User: The target is a dienelactone hydrolase domain-containing protein from Alphaproteobacteria.

Target sequence: MGEFIEIAAKGGAFQAFLSLPAAGTGPGVVVLPEIYNVNDWVRAVCDLYSEAGYVALAPDVFWRHEPNLYMAYNPENQQRGRKLATELDTELALDDLDACFSFLRKSSHTNGKVGVVGYCLGGQLAYLSATRRNPDASSVYYGTRIQHHVHEARTIRCPTDIHFGELDQSVPVSAAAEIEAVTKDMPHVSVYVYEQAPHAFGRFGHPPYRPGASGLALQRTHDLFSKALR

Starting binder: MKKKKLKKIIKKLMKLQKKNGKNKKTYSKLEAIYDLLYKIFKDDGKEVGIFFFETSDGKLTLIIFTGKKREKFEVDKDD

Here is the predicted structure of the unmutated complex.
Amino acid sequence: MGEFIEIAAKGGAFQAFLSLPAAGTGPGVVVLPEIYNVNDWVRAVCDLYSEAGYVALAPDVFWRHEPNLYMAYNPENQQRGRKLATELDTELALDDLDACFSFLRKSSHTNGKVGVVGYCLGGQLAYLSATRRNPDASSVYYGTRIQHHVHEARTIRCPTDIHFGELDQSVPVSAAAEIEAVTKDMPHVSVYVYEQAPHAFGRFGHPPYRPGASGLALQRTHDLFSKALR
Amino acid sequence: MKKKKLKKIIKKLMKLQKKNGKNKKTYSKLEAIYDLLYKIFKDDGKEVGIFFFETSDGKLTLIIFTGKKREKFEVDKDD
């Protein structure tokens, strides 16, 4: 059961969905949304992590354009979300993510450890946070545009899992091989390709969800966070 | 009855997870089990989510939600 809270940032403040575990405390996890922002699906993801014992936080990633934007899954919102994603200032988005990390690290609800998991656009930001910022772990789901940032994988310091769908038409699976090649001597970085999985295979309850691929990826994410954040 | 079947499935997930090195056959079996769980718990028009993890206290936990309904199944690792 979660609620929106306000996170202070340079130039303003943004809303973030906070879901606490039953014990009231646990490691922090930032859940970075798809292009549809913090919709009911992302809130369900937060509740899933809080059920697993994490303090889950999902930020409004588009607040600098339009605060509190809610986008249900439909073609009009897909078009709008894609446009917003192309207009997003990546470094400012990462600064907002750093504000989420700082909030969680300082919270009495956490042990000071913070991981990040992200899907699609959020996958891009989870990847770039691992290459440019300092989370304690990162789990990247079909991160858009990460094929343009392959060389940055060499800077990843935290344990990081990168999940690709074999049939993904938005994120070319060739990027998986490229990232794997530049990280072959980095045992803390793992790249996974899920056979027959399309873009957004992890979106449970909505097309194009693939329960097998999603379940395995979630298991790998939990294993990653359990080792890195506890 | 349904709980007994789920206990067997949870134990199988644990065994396959322990073999989760780099064996693609093991990954295919894991994926097949998650597909099976989805089929068992699928309800027309409702979201289904499946999450399996081991807690630090050694419990194997499977969470399945269908729409707003959540079902949590726990089995001791050594049971």

All structures and effects on binding here are computed from a model's assessment of the interface, not measured. What does F52Y do in the first round?

Reply: F52Y is predicted to strengthen binding, and it becomes the current lead. On the binder's first strand, either ring rests against target Q219. The added hydroxyl finds no new partner, and some contacts disappear, including a hydrogen bond from binder E54's backbone to target H222, so the contacts do not explain the gain.

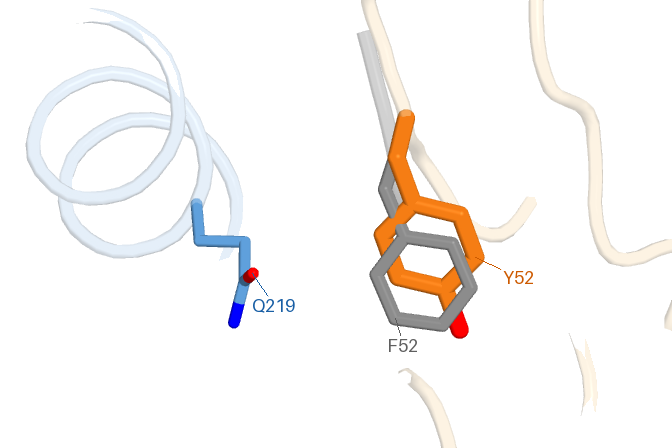
F52Y beside target Q219, with the old side chain gray, the new one orange and the target residue blue. Each close-up shows one of several predicted models, with close polar atoms joined by dashes; the text follows the consensus of the predictions, so the two can differ.

User: With Y52 in place, what about G49A?

Reply: G49A is predicted to weaken binding sharply. The first-strand glycine only brushes target F204, G205 and Y209, whereas alanine presses against F204. Hydrogen bonds from binder Q17 to target D223 and binder Y34 to target Q219 are lost, suggesting that even a methyl group shifts how the binder sits.

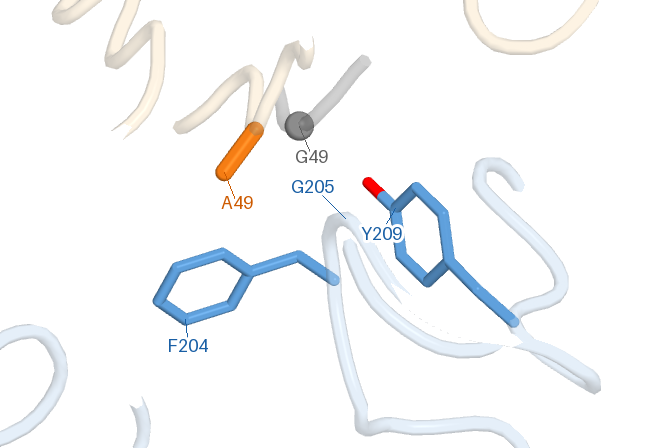
G49A with target F204, G205 and Y209.

User: How does D35V compare with the current lead?

Reply: Weaker binding is predicted for D35V. On the binder's second helix, aspartate hydrogen-bonds to the backbone of target G212, near the start of a helix, where a negative charge is often favorable. Valine cannot make that bond and only grazes target P211 and G212.

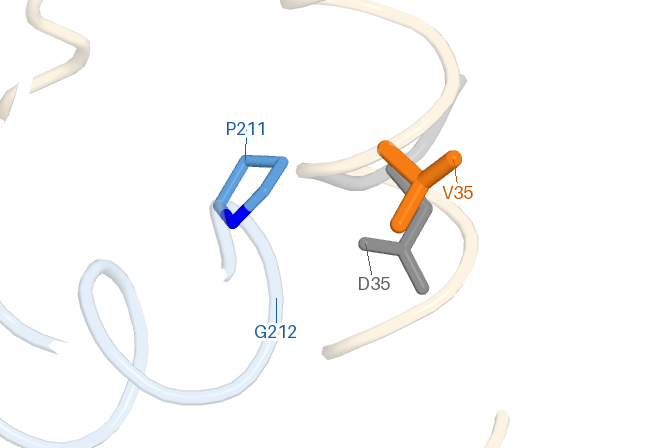
D35V with target P211 and G212.

User: And F65K?

Reply: F65K is predicted to weaken binding. In the current lead, this second-strand phenylalanine has no lasting contact with the target, and lysine merely skims target A44. The contacts offer no clear reason for the loss.

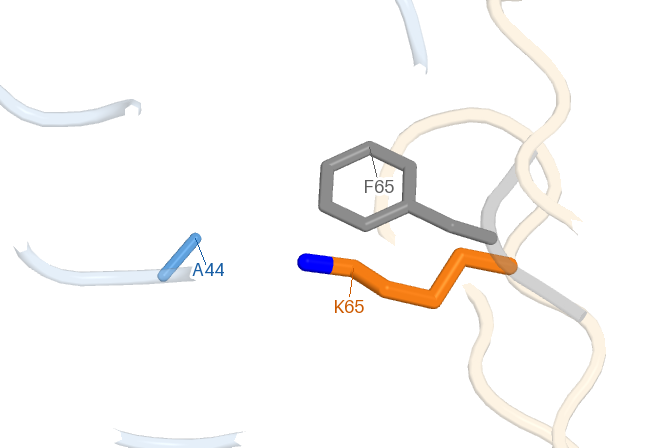
F65K near target A44.

User: What happens with D76G?

Reply: The prediction for D76G is weaker binding. Neither residue engages the target from this spot on the binder's third strand, yet binder Q17 loses its hydrogen bond to target D223 and binder L30 parts from target L216. Flexible glycine may loosen the strand and affect the interface indirectly.

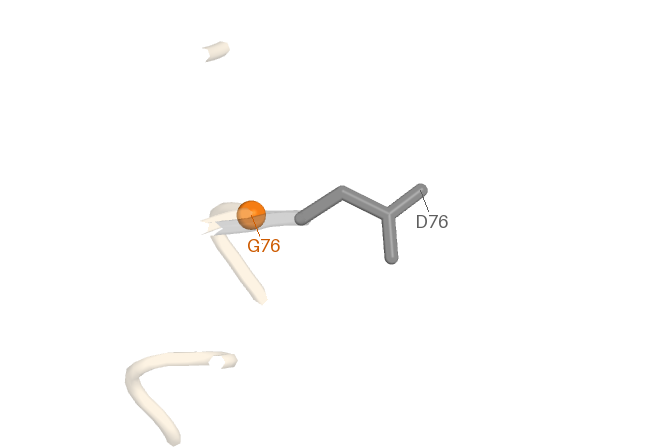
D76G, with no target residue close enough to draw.

User: What does pairing L13Q with Q17H do?

Reply: Together, L13Q and Q17H are predicted to weaken binding greatly. Both lie on the binder's first helix, where L13 lightly touches target Q219 and Q17 hydrogen-bonds to target D223. Neither replacement holds a contact, and binder Y34's hydrogen bond to Q219 also goes. The cost cannot be assigned to either mutation alone.

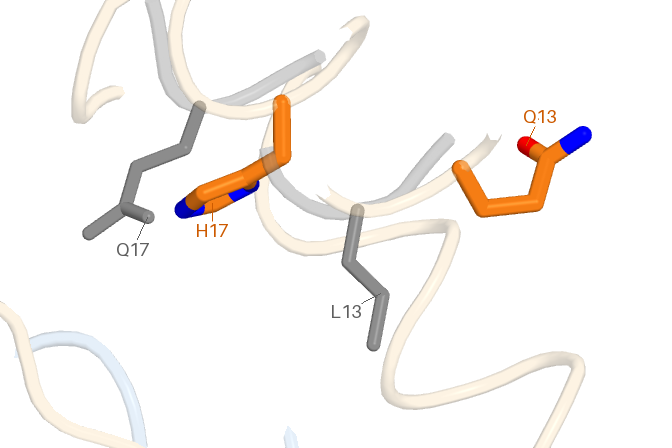
Q17H and L13Q, with the old binder laid onto the new pose and no target residue close enough to draw.

User: How about N20R with E31I?

Reply: This pair is predicted to weaken binding. Binder N20, in a loop, has no steady partner, while arginine reaches target Q219 and forms a salt bridge with D223. On the second helix, I31 keeps the glutamate's contacts with target G212 and L216. However, binder Q17 switches its hydrogen bond from D223 to Q219, and binder K24 loses its salt bridge to target E195, so the new bridge may come at the expense of existing interactions.

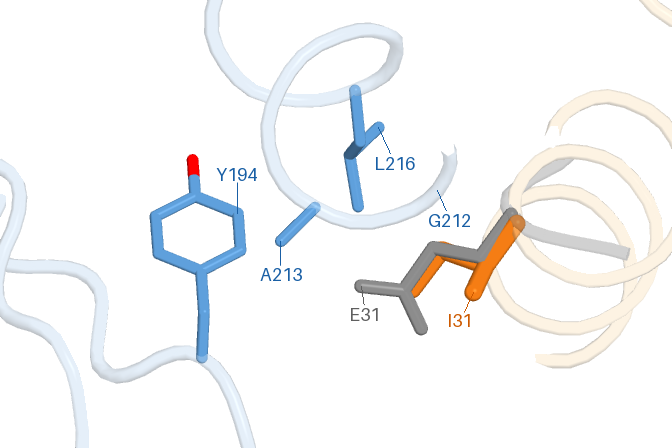
E31I with target Y194, G212, A213 and L216.

User: What comes of the round combining L30V and E47A?

Reply: Binding is predicted to weaken with L30V and E47A. The smaller valine on the second helix still meets target L216, but alanine gives up the contacts that binder E47 makes from its loop to target G205 and H206. Losing that loop contact is a plausible cause, though neither mutation is tested separately.

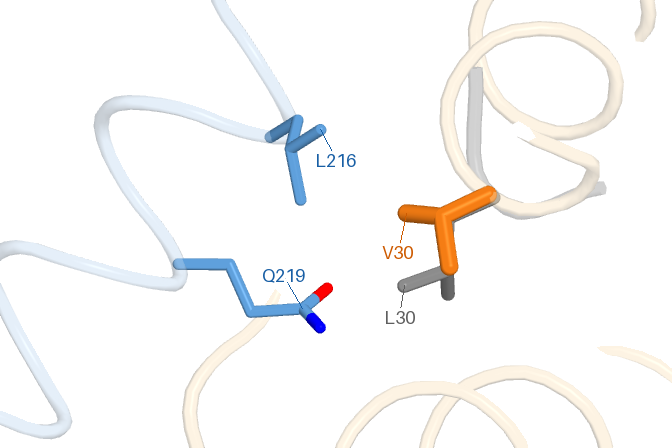
L30V with target L216 and Q219.

User: And K24L together with E31V?

Reply: A large drop in binding is predicted for these second-helix mutations. Leucine cannot replace binder K24's salt bridge to target E195, and valine keeps binder E31's contact with target G212 but not with L216. Binder Y27 also leaves target R220. Lost charge pairing and shorter reach may both contribute.

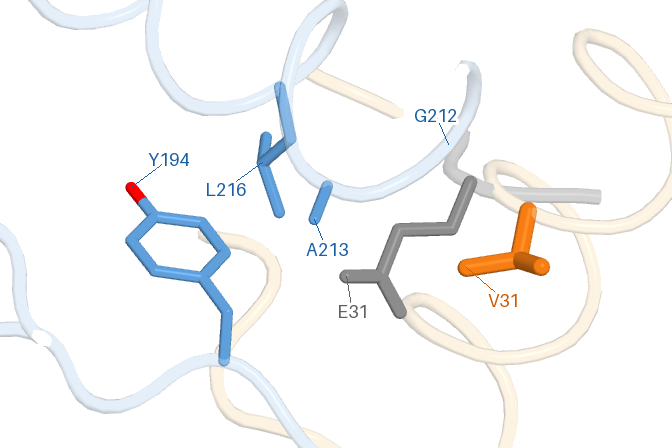
E31V with target Y194, G212, A213 and L216.

User: What is the effect of D35E?

Reply: D35E is predicted to weaken binding severely. Glutamate retains the hydrogen bond to target G212's backbone and adds packing against P211 and G212, while binder E31 loses touch with target L216. The contacts do not readily explain so large a loss, but the extra carbon may nudge the helix out of place. Taken with D35V, this suggests that both aspartate's chemistry and its length matter.

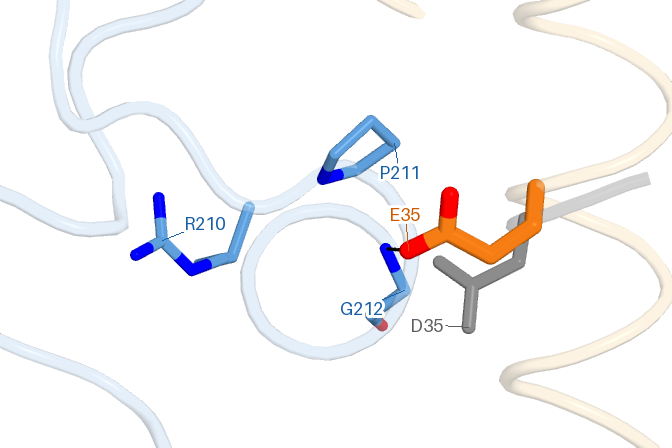
D35E with target R210, P211 and G212.

User: What if the charge is reversed with K24E?

Reply: K24E is predicted to weaken binding. Lysine's salt bridge to target E195 gives way to one between glutamate and target R220, and binder K22 pairs with target D223. Meanwhile, binder Q17 loses its bond to D223 and binder L30 leaves target L216. The new charge pairs may draw the binder into a poorer fit.

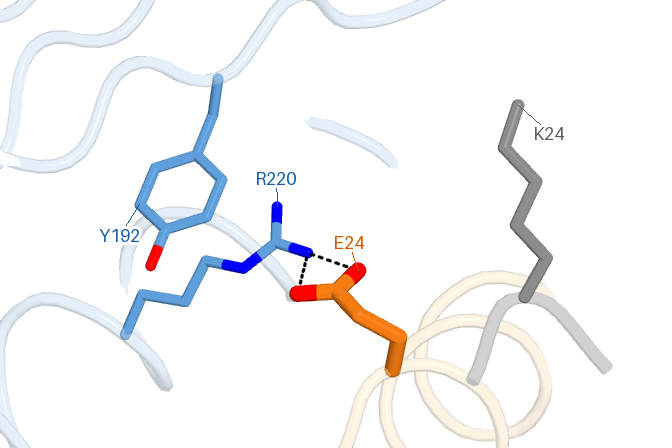
K24E with target Y192 and R220, the old binder laid onto the new pose.

User: How do Y52H and R70H fare together?

Reply: Much weaker binding is predicted for this pair. The smaller H52 scarcely reaches target Q219, where tyrosine makes firm contact, and binder Y34 loses its hydrogen bond to the same residue. On the third strand, R70 only skirts target D47 and L48, while H70 leans on target E51. Disruption around Q219 is a reasonable explanation, but R70H may share the responsibility.

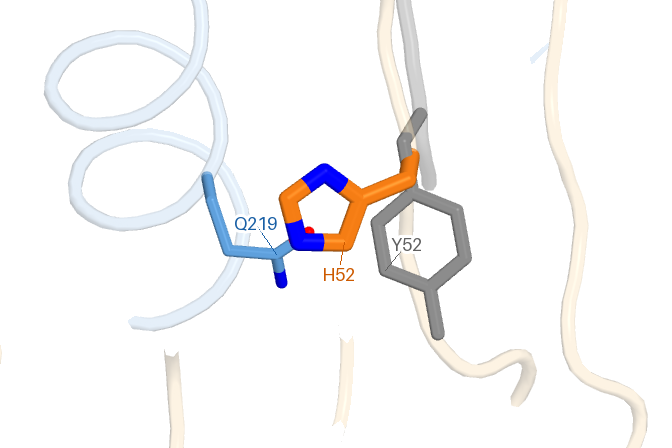
Y52H beside target Q219.

User: What about E31H plus Y38W?

Reply: E31H and Y38W are predicted to weaken binding substantially. H31 keeps target G212 but loses L216, and W38 keeps target P211 but loses Y209. Between them on the second helix, binder D35 no longer bonds to the G212 backbone. The bulkier side chains may reseat this helix, though their effects cannot be separated.

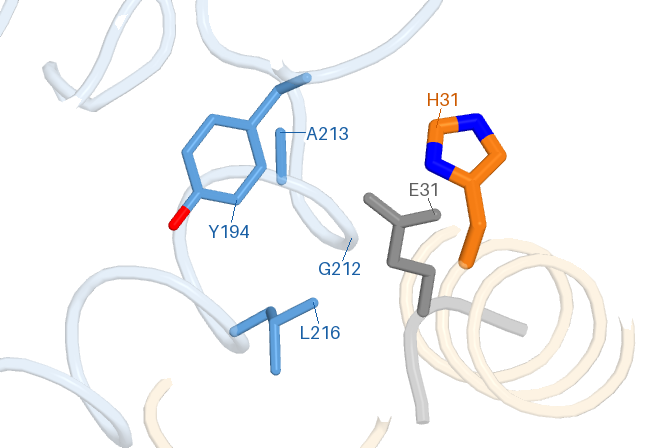
E31H with target Y194, G212, A213 and L216.

User: And the round with E31R and I50E?

Reply: These mutations are predicted to weaken binding drastically. In the current lead, binder E31 lies against target G212 and L216, and the backbone of binder I50, on the first strand, hydrogen-bonds to target Y209. The variant cannot be placed reliably on the target, so its contacts are unknown. Reversing one charge and putting another in place of a hydrophobic side chain could each be costly.

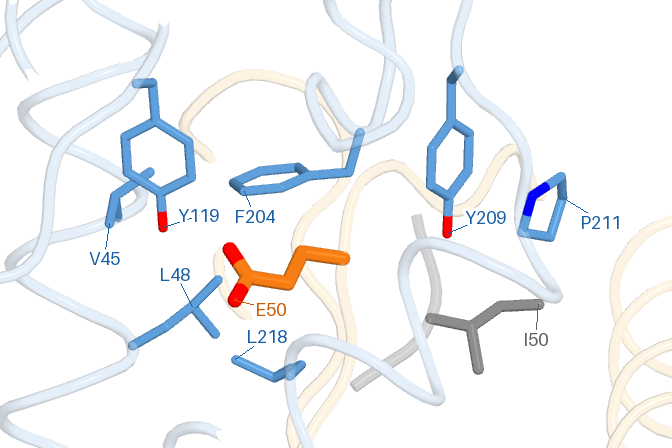
I50E laid onto the earlier design's pose, with target residues including L48, F204, Y209 and L218.

User: What does L30I do in combination with F65K?

Reply: L30I with F65K is predicted to strengthen binding, and both join Y52 in the current lead. Isoleucine meets target L216 as leucine does, and K65 brushes target A44 where phenylalanine has no steady contact. Because F65K alone is unfavorable, L30I appears to supply the gain, at least alongside K65. Its different branching may fit L216 better, but the contacts do not establish that, and binder Q17's bond to target D223 is lost.

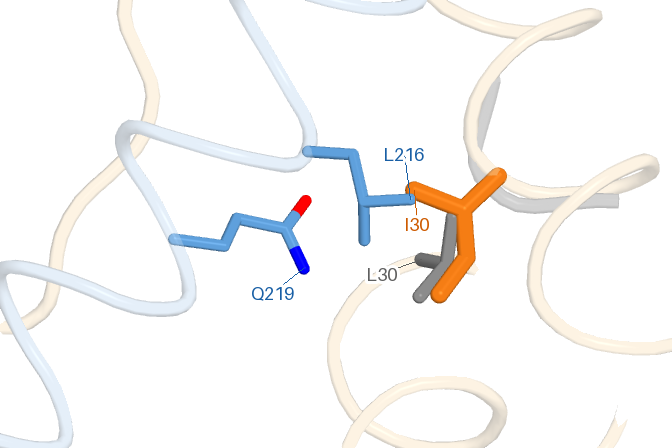
L30I with target L216 and Q219.

User: Which design comes out best overall?

Reply: The binder carrying F52Y, L30I and F65K does. It is predicted to bind far more strongly than the starting design, with a confidently modelled interface.

Final binder: MKKKKLKKIIKKLMKLQKKNGKNKKTYSKIEAIYDLLYKIFKDDGKEVGIFYFETSDGKLTLIIKTGKKREKFEVDKDD

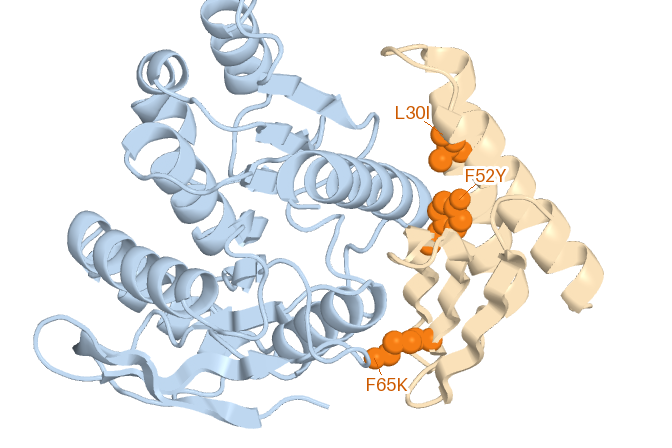
The whole final complex, with the target pale blue, the binder pale orange and the side chains that differ from the start as orange spheres.

User: What does this target want from a binder?

Reply: The predictions favor a binder helix lying along target P211 to R220. Binder tyrosines carry much of this face: Y27 against target L216 and R220, Y34 bonded to Q219, and Y38 against Y209 and P211. Among them, the preferred binder residues are hydrophobic isoleucine at 30, glutamate at 31, a short aspartate at 35 for the target G212 backbone, and lysine at 24 for target E195.

On the binder's first strand, the predictions favor glycine at 49, flanked by V48 and I50, whose backbones bond to target G205 and Y209. Aromatic residues follow: F51 against target L48, F204 and L218, Y52 against Q219, and F53 against E51, A52 and H222. Binder R70 and K72 supply positive charge opposite target E51.

The predictions discourage adding bulk at binder position 49, lengthening D35 or making it hydrophobic, reversing the charge at 24, and placing glycine at 76. Every replacement of E31 also fares worse, though always alongside another mutation. New salt bridges and extra packing do not by themselves improve predicted binding, and preserving the existing fit appears to matter more.